# Designing a minibinder against a DUF2845 domain-containing protein

The target is a DUF2845 domain-containing protein from Hahella, and the binder is a 94-residue minibinder.

Target sequence: MVLSSGVKRLTLALLLCSVSASSWALRCGKDLVSESDLDYEVQAKCGPPEHISLIGYGLTDDKTREFKIERWIYRQPNKTLFILQFEAGKLVDISWKRAP

Starting binder, the first parent sequence: SIPEMIEKAAHMLIDLADKFESGEGTEADIQRVQRQIERVRAAIAASPPDLDQTQMLLNLELILAAIKAEGPRASKASLAKHRKNARKILDFLQ

Computed backbone of the complex, before any changes:
Amino acid sequence: MVLSSGVKRLTLALLLCSVSASSWALRCGKDLVSESDLDYEVQAKCGPPEHISLIGYGLTDDKTREFKIERWIYRQPNKTLFILQFEAGKLVDISWKRAP
Amino acid sequence: SIPEMIEKAAHMLIDLADKFESGEGTEADIQRVQRQIERVRAAIAASPPDLDQTQMLLNLELILAAIKAEGPRASKASLAKHRKNARKILDFLQ
Repeated sequence: MVLSSGVKRLTLALLLCSVSASSWALRCGKDLVSESDLDYEVQAKCGPPEHISLIGYGLTDDKTREFKIERWIYRQPNKTLFILQFEAGKLVDISWKRAP
Repeated sequence: SIPEMIEKAAHMLIDLADKFESGEGTEADIQRVQRQIERVRAAIAASPPDLDQTQMLLNLELILAAIKAEGPRASKASLAKHRKNARKILDFLQ
């Protein structure tokens, strides 16, 4: 059986094209949390949030179902607040705010 | 000061995103921003540890890396996100 060199090069090219990195992250110890992370992944990396608020609902693309919009609050040792917004359990925004 | 250097880097990232959106972005523009971020990294490394500055440096680096990786093919939506993220750094510094 002979595998063509074109097949091997195509496979290698696919590996080299996997680059989409988020332009924003929160560091939790040695781990990084970025947009598109799932809620259970965030808890595994950063532990439980100090607070979770339900702030609203969105609609699916076909407008047949609602999904929850949640805001999670993490406090850093220096009291800086990290505010994570989840849509349908997927992290869509990370903001941070200096403690008052 | 380090906060002023970070502020300059964030503004340079916003300007870089604008140049790529208009089709005027160049490798020289990227390298100019990269040199400023390297200056920020060196200054932070020479200073006592600061969690906020370390977090800001990480995000400066991530924003530049994203613009660089997308290159001329970056979408308007992606570049708008990068500008928004650079603005978050400026807002935090206020």

Structures and outcomes alike are computed here, and no affinity has been measured.

## 1. F92V

The first design makes a single substitution, F92V, near the end of the binder's helix 4. Predicted affinity decreases.

In the parent sequence, F92 lies against T80, W96, K97 and R98 of the target, and its backbone hydrogen-bonds to R98. V92 keeps only the contact with W96. The backbone hydrogen bond disappears from the model, and so does a contact between the binder's L51, on helix 3, and the target's N78. The likely reason is size: valine is much smaller than phenylalanine and has no aromatic ring, so it covers less of this strand surface. F92 stays in the parent sequence.

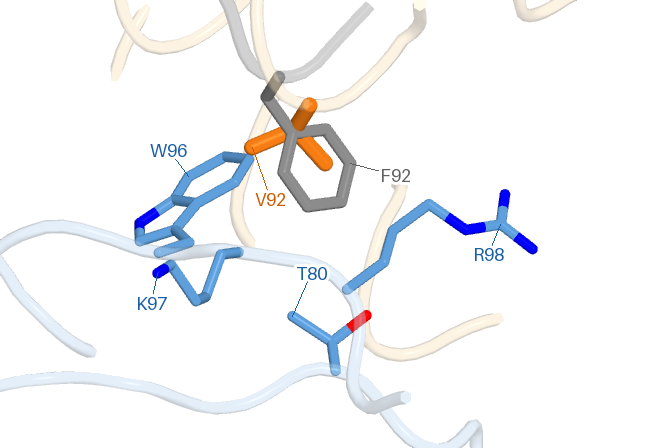
Close-up of F92V, with the old side chain in gray, the new one in orange and target residues T80, W96, K97 and R98 in blue. Each close-up shows one of several predicted models, with close polar atoms joined by dashes; the text counts only contacts that most of the models share.

## 2. I89F

Here the substitution is I89F, one helical turn before F92 on the same helix. Predicted affinity is essentially unchanged.

I89 sits against the target's W24. The larger F89 keeps that contact and also reaches W96, which looks like a gain, but Q55 on helix 3 loses its own contact with W96. Perhaps the two changes offset each other, since the new aromatic ring takes up a surface that another binder residue was already using. The parent sequence keeps I89.

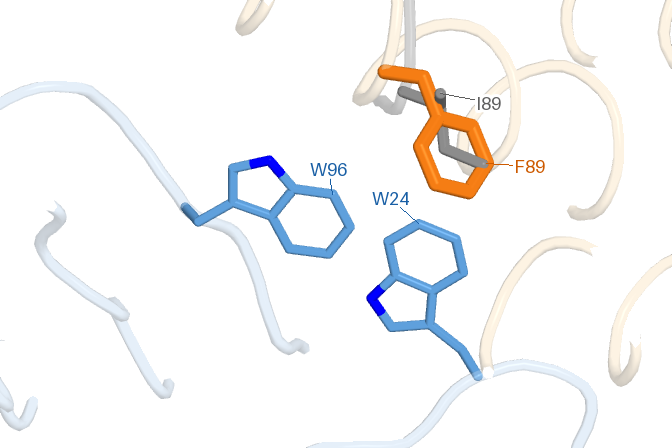
Close-up of I89F, with target residues W24 and W96.

## 3. F92M

This design returns to position 92 with F92M, exchanging the aromatic ring for a flexible, unbranched side chain that is still hydrophobic. Predicted affinity decreases.

M92 holds on to more than V92 did: it still touches T80 and W96, and the backbone hydrogen bond to R98 survives. What goes missing is the contact with K97 and the packing against R98. Away from the substitution, L51 loses N78 and I63 loses W24. Hydrophobic character alone does not seem to be enough here; a plausible reading is that the broad, flat ring of phenylalanine suits this surface better than either aliphatic replacement. F92 remains.

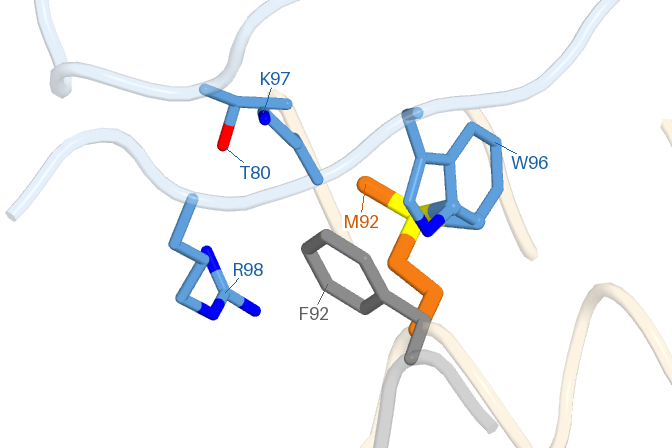
Close-up of F92M, with target residues T80, W96, K97 and R98.

## 4. Q55W

The substitution Q55W falls in the middle of helix 3. Predicted affinity stays level with that of the parent sequence.

Q55 does two jobs. Its side chain hydrogen-bonds to the backbone of the target's A25 and R27, and it also rests against L26, F82 and W96. W55 gives up both hydrogen bonds and the contact with W96, keeps L26 and F82, and adds Q76. The neighboring M56 loses W96 as well. Tryptophan's large aromatic surface may make up for the lost polar contacts, which would explain a trade with no net effect. Q55 is retained.

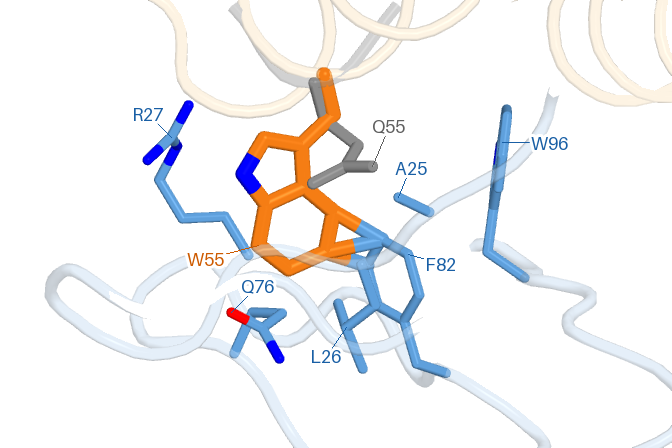
Close-up of Q55W, with target residues A25, L26, R27, Q76, F82 and W96.

## 5. K88R

K88R swaps one positively charged side chain for another on helix 4. Predicted affinity increases.

The contacts of the residue itself hardly change. Both K88 and R88 lie against W24, form a salt bridge with D93 and hydrogen-bond to the backbone of I94. The one difference listed elsewhere is a loss, as I63 no longer touches W24. The contacts therefore don't account for the improvement. What they do show is that a positive charge facing D93 is preserved, and arginine supplies that as well as lysine does. R88 is carried forward into the new parent sequence.

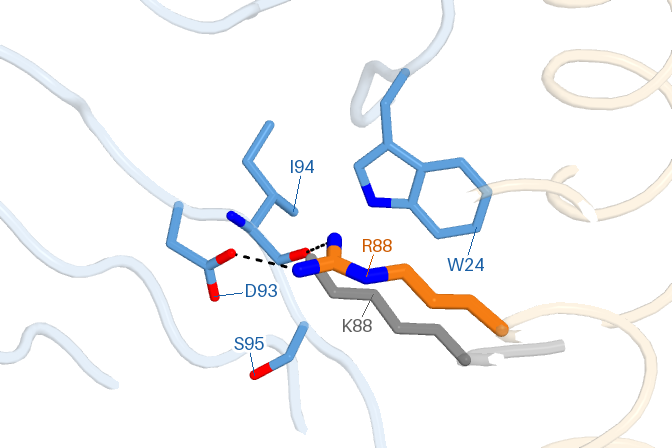
Close-up of K88R, with target residues W24, D93, I94 and S95.

## 6. K81L, N85H, A86L and R88K

Four substitutions on helix 4 arrive together: K81L, N85H, A86L and R88K, the last of which restores the original lysine. Predicted affinity increases again.

At position 81, a salt bridge with the target's E35 gives way to a marginal contact. N85 had hydrogen-bonded to S23 and rested on W24; H85 keeps W24 but turns its hydrogen bond to E35. Position 86 has no lasting contact with the target before or after. K88 repeats the contacts of R88 and adds a hydrogen bond to S95.

Nearby, I63 regains W24, I89 reaches W96, and K84 forms a salt bridge with D93. Against that, M56 loses W96, L58 loses A25 and L62 loses W24. One possible contribution is that the polar H85 takes over the partnership with acidic E35 that K81 gives up, but the four substitutions cannot be separated. All four are carried forward, so the parent sequence now has L81, H85, L86 and K88.

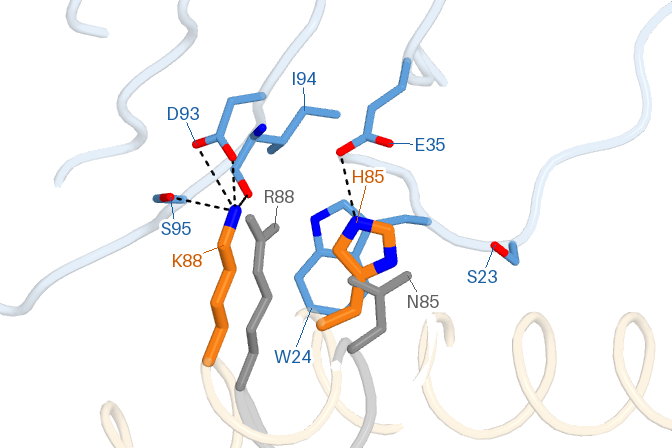
Close-up of R88K and N85H, with target residues S23, W24, E35, D93, I94 and S95.

## 7. L51Y, L81K, H85F and F92Y

This design combines L51Y on helix 3 with L81K, H85F and F92Y on helix 4. Predicted affinity decreases sharply.

In the parent sequence, L51 makes slight contact with P77 and N78, L81 grazes E35, H85 rests on W24 and hydrogen-bonds to E35, and F92 covers T80, W96, K97 and R98. The model of the new design doesn't place the binder reliably, so the replacement contacts cannot be read. H85F removes a polar side chain that was bonded to E35, which may contribute, but no single substitution can be held responsible. The parent sequence stands.

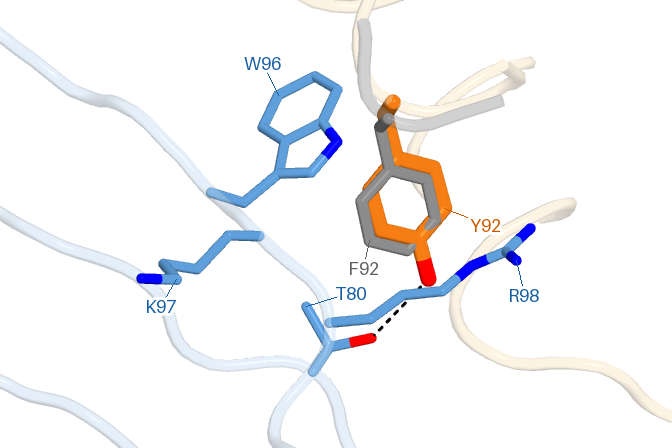
Close-up of F92Y, with target residues T80, W96, K97 and R98.

## 8. Q55M

Q55M is a lone substitution at the helix 3 position where tryptophan was tried earlier. Predicted affinity decreases sharply.

Q55 still hydrogen-bonds to the backbone of A25 and R27 and touches L26. With M55, the prediction no longer settles on a dependable binding position. Methionine is similar in length to glutamine but cannot make those side-chain hydrogen bonds. Tryptophan lost them too without a predicted penalty, though in the earlier background, so the inference must be a modest one: M55 offers neither the polar contacts of glutamine nor the wide aromatic surface of tryptophan. Q55 is kept.

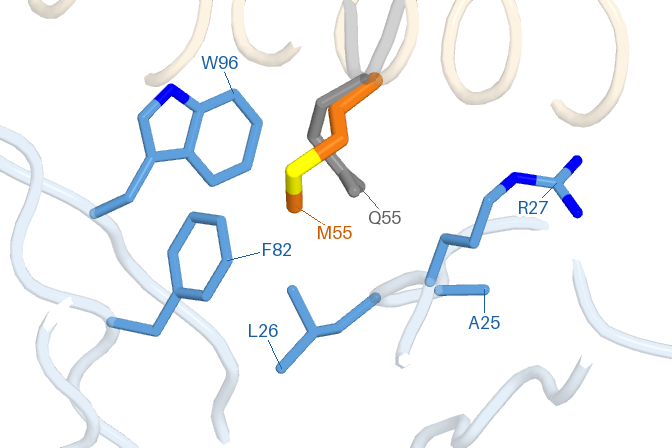
Close-up of Q55M, the variant laid onto the earlier design's pose, with target residues A25, L26, R27, F82 and W96.

## 9. H85L, I89W, F92E and L93Q

Four neighboring substitutions on helix 4 make up this design: H85L, I89W, F92E and L93Q. Predicted affinity decreases sharply.

Three of the original residues are in contact with the target. H85 meets W24 and E35, I89 lies between W24 and W96, and F92 covers T80, W96, K97 and R98; L93 has no lasting contact. The new model gives no trustworthy placement. F92E probably hurts, because it puts a charged side chain where an aromatic one had covered W96, although its share of the loss is not isolated. None of the four is adopted.

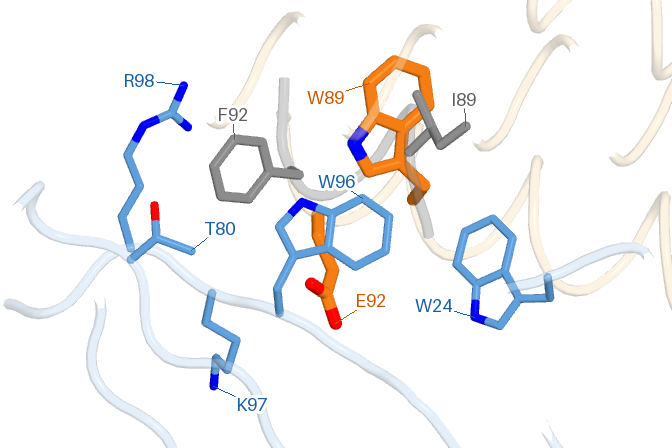
Close-up of F92E and I89W, the variant laid onto the earlier design's pose, with target residues W24, T80, W96, K97 and R98.

## 10. A42Q

A42Q moves to helix 2, replacing a small residue with a longer, polar one. Predicted affinity holds steady.

Neither A42 nor Q42 has a lasting contact with the target. The substitution lies outside the interface, which probably explains why it has so little effect. A42 stays.

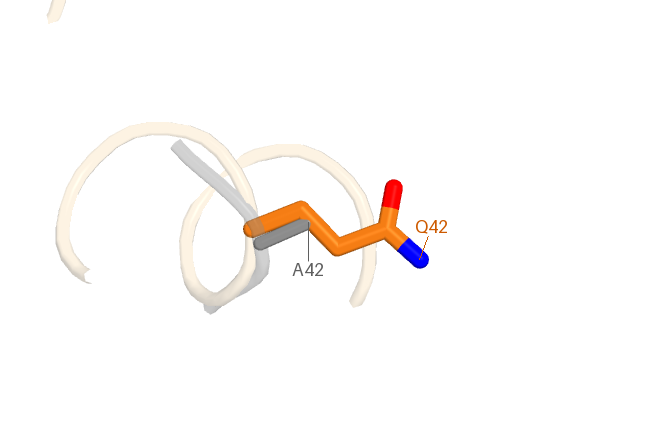
Close-up of A42Q, with no target residue close enough to be drawn.

## 11. A46G

One turn further along helix 2, A46G removes a methyl group. Predicted affinity is again much as before.

Position 46 doesn't contact the target with either residue. Glycine generally makes a helix more flexible, but no cost shows up in this prediction, perhaps because the site is remote from the binding surface. The parent sequence keeps A46.

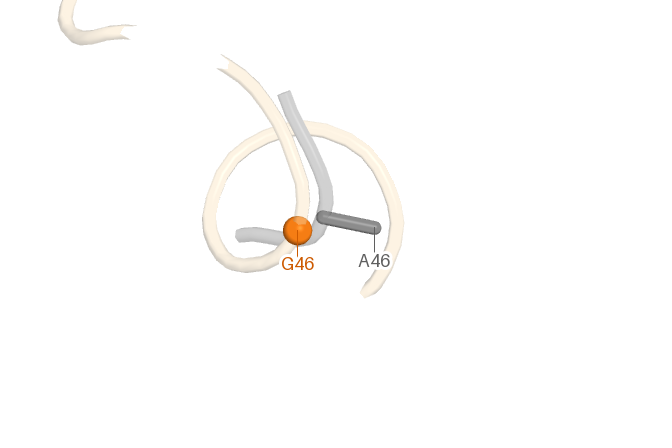
Close-up of A46G, with no target residue close enough to be drawn.

## 12. A43G

A43G makes the same exchange at another position on helix 2. Predicted affinity shows no meaningful change.

As with its neighbors, position 43 has no lasting contact with the target before or after the substitution. The neutral result fits a residue that sits away from the interface. A43 is retained.

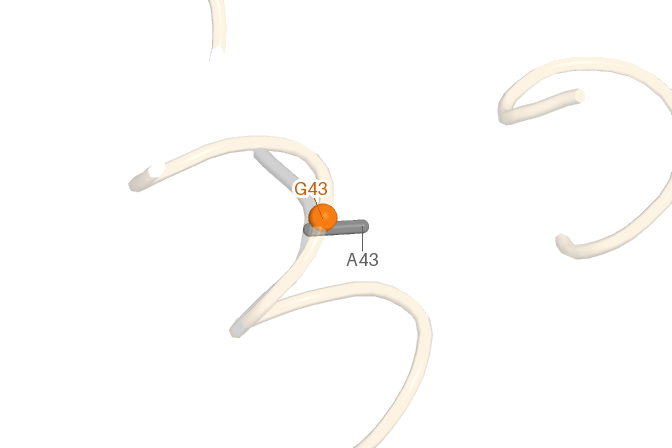
Close-up of A43G, with no target residue close enough to be drawn.

## 13. L51F, Q55D, L58D and L93D

Three substitutions on helix 3, L51F, Q55D and L58D, are joined by L93D on helix 4. Predicted affinity decreases sharply.

L51 has a slight contact with P77 and N78, Q55 hydrogen-bonds to the backbone of A25 and R27, and L58 rests on the target's L32. L93 makes no lasting contact. The binder's position in the new model is too uncertain for its contacts to be compared. L58D is a plausible contributor, since it sets a negative charge against a hydrophobic leucine, but the design doesn't test it alone. The parent sequence is unchanged.

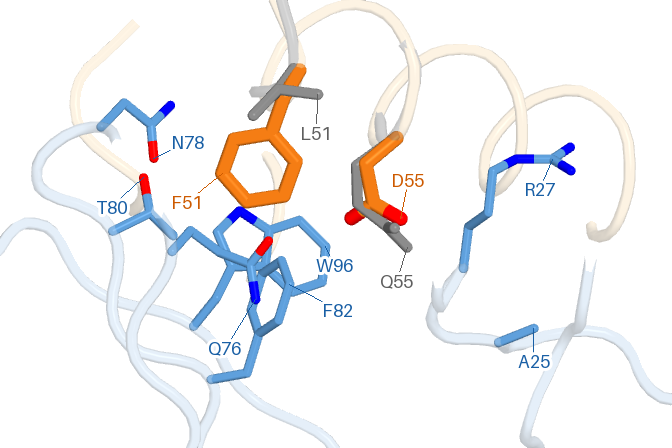
Close-up of Q55D and L51F, the variant laid onto the earlier design's pose, with target residues A25, R27, Q76, N78, T80, F82 and W96.

## 14. Q55V, I63T, K84H and F92Q

This design spreads its substitutions over both binding helices: Q55V and I63T on helix 3, K84H and F92Q on helix 4. Predicted affinity decreases sharply.

All four original residues touch the target. Q55 bonds to the backbone of A25 and R27, I63 lies against S23 and W24, K84 forms a salt bridge with D93, and F92 covers the strand from W96 to R98 as well as T80. No reliable arrangement emerges for the replacements. Valine at 55 cannot form side-chain hydrogen bonds, which may be part of the problem, but the other three substitutions are equally open to suspicion. None is carried forward.

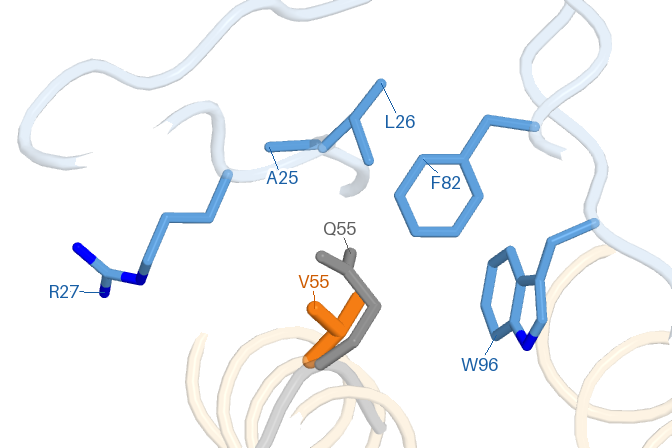
Close-up of Q55V, the variant laid onto the earlier design's pose, with target residues A25, L26, R27, F82 and W96.

## 15. E7K, E38Q, H85R and K88R

E7K on helix 1 and E38Q on helix 2 accompany H85R and K88R on helix 4. Predicted affinity decreases sharply.

Positions 7 and 38 have no lasting contact with the target in either design. R85 looks well placed: it keeps W24, forms a salt bridge with E35 and hydrogen-bonds to S23. R88 keeps its salt bridge with D93 and its bond to the I94 backbone, but it loses W24 and, although it still touches S95, the hydrogen bond there. L62 gains W24, while I63 loses S23 and K84 loses its salt bridge with D93.

These mixed contacts don't explain so large a drop. The same K88R substitution raised predicted affinity in the starting background, so its effect may depend on its surroundings. H85 and K88 both stay.

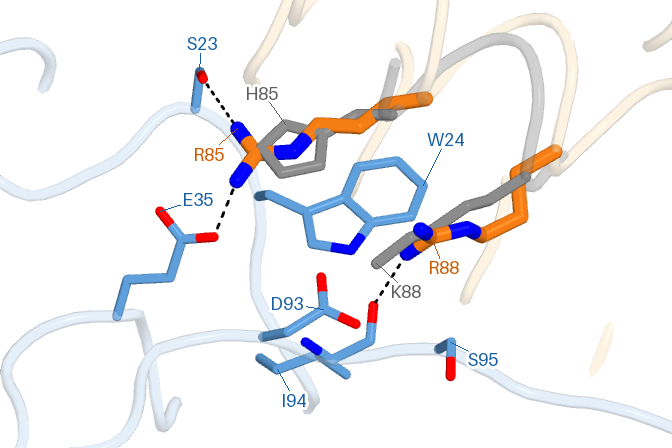
Close-up of K88R and H85R, with target residues S23, W24, E35, D93, I94 and S95.

## 16. L62T, I63K, H82F and K84F

The substitutions here are L62T and I63K at the end of helix 3, with H82F and K84F near the start of helix 4. Predicted affinity decreases sharply.

L62 touches S23, I63 touches S23 and W24, H82 makes only a fleeting contact with S23, and K84 is in a salt bridge with D93. The model offers no firm position for the replacements. K84F removes a positive charge that was paired with an acidic target residue, a likely but unproven contributor. The parent sequence keeps all four of its residues.

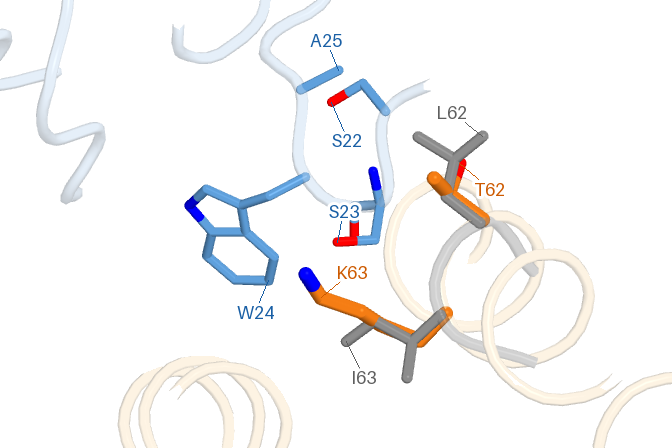
Close-up of L62T and I63K, the variant laid onto the earlier design's pose, with target residues S22, S23, W24 and A25.

## 17. Q34R, A43G, T54D and L81K

Q34R and A43G on helix 2, T54D on helix 3 and L81K on helix 4 form the next set. Predicted affinity is practically unaltered.

Only position 81 has anything to do with the target. L81 grazes E35, whereas K81 restores the salt bridge that the starting design had. The opposite charges make a sensible pair, yet no net gain follows, perhaps because H85 already engages E35. A small benefit masked by the other substitutions cannot be excluded. L81 remains in the parent sequence.

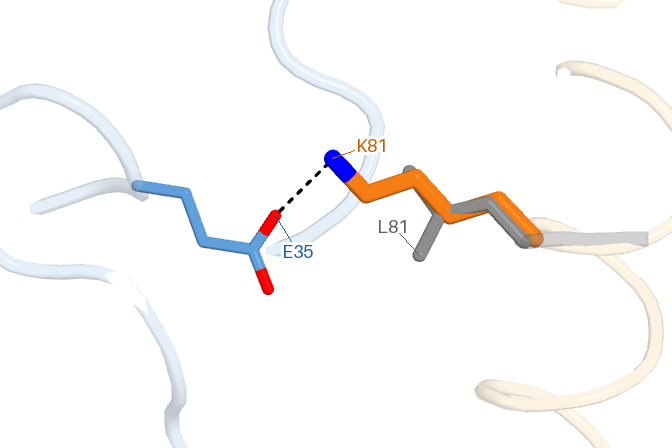
Close-up of L81K, with target residue E35.

## 18. D52N, L62M, K84F and F92H

This design pairs D52N and L62M on helix 3 with K84F and F92H on helix 4. Predicted affinity decreases sharply.

D52 hydrogen-bonds to N78 and T80, L62 touches S23, K84 pairs with D93, and F92 covers T80, W96, K97 and R98. Once more the predicted placement is too uncertain to show what the new residues do. F92H keeps an aromatic ring but makes it smaller and more polar, which may suit this surface less well; the loss of charge at 84 is just as reasonable a suspect. No substitution is carried forward.

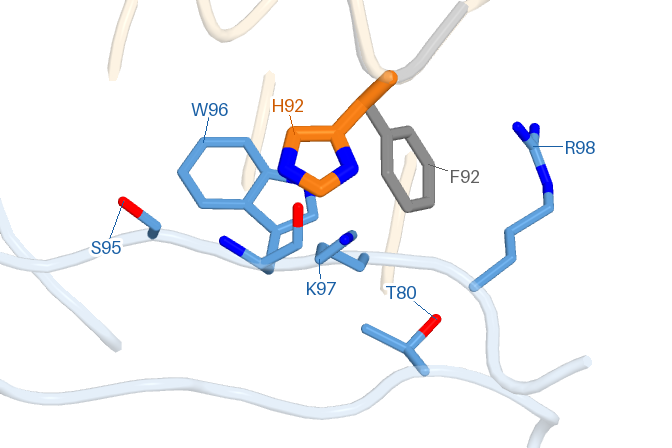
Close-up of F92H, the variant laid onto the earlier design's pose, with target residues T80, S95, W96, K97 and R98.

## 19. L62Y, I63K, K84R and I89F

L62Y and I63K on helix 3 come with K84R and I89F on helix 4. Predicted affinity decreases sharply.

L62 rests on S23, I63 on S23 and W24, and I89 on W24 and W96, while K84 holds its salt bridge with D93. The new contacts cannot be read with any confidence. K84R preserves the positive charge, and I89F alone was neutral in the starting background, so I63K, which places a charge where a hydrophobic side chain met W24, is a reasonable suspect, though not an isolated one. The parent sequence stays as it was.

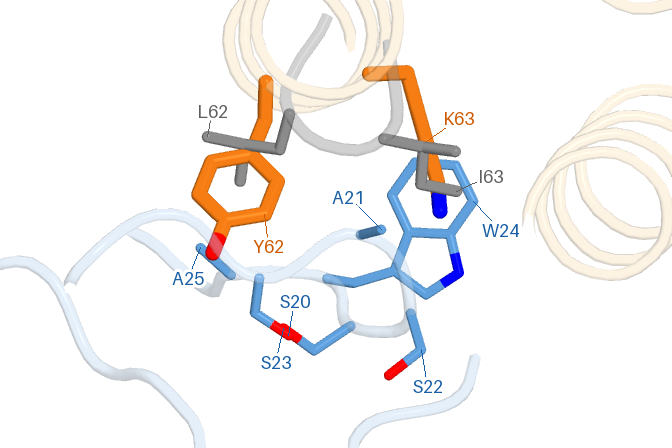
Close-up of L62Y and I63K, with target residues S20, A21, S22, S23, W24 and A25.

## The best design

The best design overall is the one from section 6. It differs from the starting binder by K81L, N85H and A86L, with K88 as in the original. Its predicted affinity is much higher than that of the starting design, and its interface is modeled with confidence.

Final sequence: SIPEMIEKAAHMLIDLADKFESGEGTEADIQRVQRQIERVRAAIAASPPDLDQTQMLLNLELILAAIKAEGPRASKASLALHRKHLRKILDFLQ

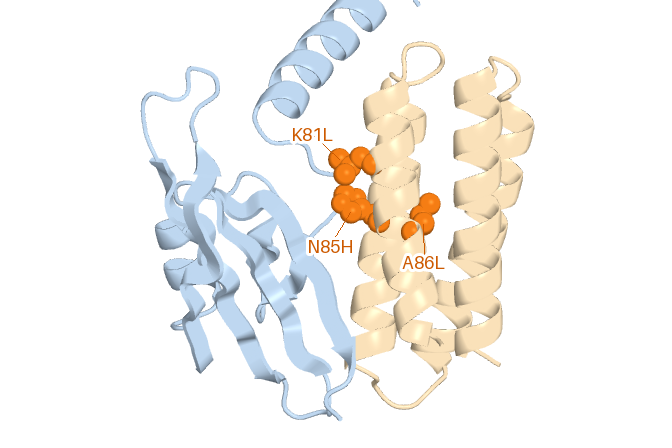
The whole final complex, with the target in pale blue, the binder in pale orange and the side chains that differ from the start as orange spheres.

## What this target wants from a binder

The predictions favor a binder that lays two helices, 3 and 4, across the target's W24 to R27 stretch and its strand from D93 to R98.

Position 92 carries the clearest lesson. It favors phenylalanine, against T80, W96, K97 and R98. Valine and methionine each lower predicted affinity on their own, and tyrosine, histidine, glutamine and glutamate appear only in groups that fail.

Position 55 favors a side chain that can bond to the backbone of A25 and R27, as glutamine does. Tryptophan is tolerated in the starting background, while methionine alone is very costly in the later one. Aspartate and valine occur only in failing groups.

Positions 84 and 88 favor a positive charge facing D93. At 88, the choice between lysine and arginine seems to depend on the surrounding sequence. At 84, every replacement, even arginine, comes within a failing group, so lysine is the cautious choice.

Histidine at 85, touching W24 and E35, belongs to the best combination, but its own contribution is untested. Around W24 and S23, hydrophobic residues at 62, 63 and 89 remain the safer option; the evidence against replacing them comes from mixed groups, and I89F alone is neutral. A salt bridge from position 81 to E35 appears dispensable.

What to avoid, on these predictions, is shrinking the aromatic residue at 92 or giving position 55 a side chain with neither polar reach nor a broad ring. Putting charges into hydrophobic contacts is also a risk, though a less firmly established one. Helix 2 positions 42, 43 and 46 tolerate the changes tried, and they offer little leverage over binding.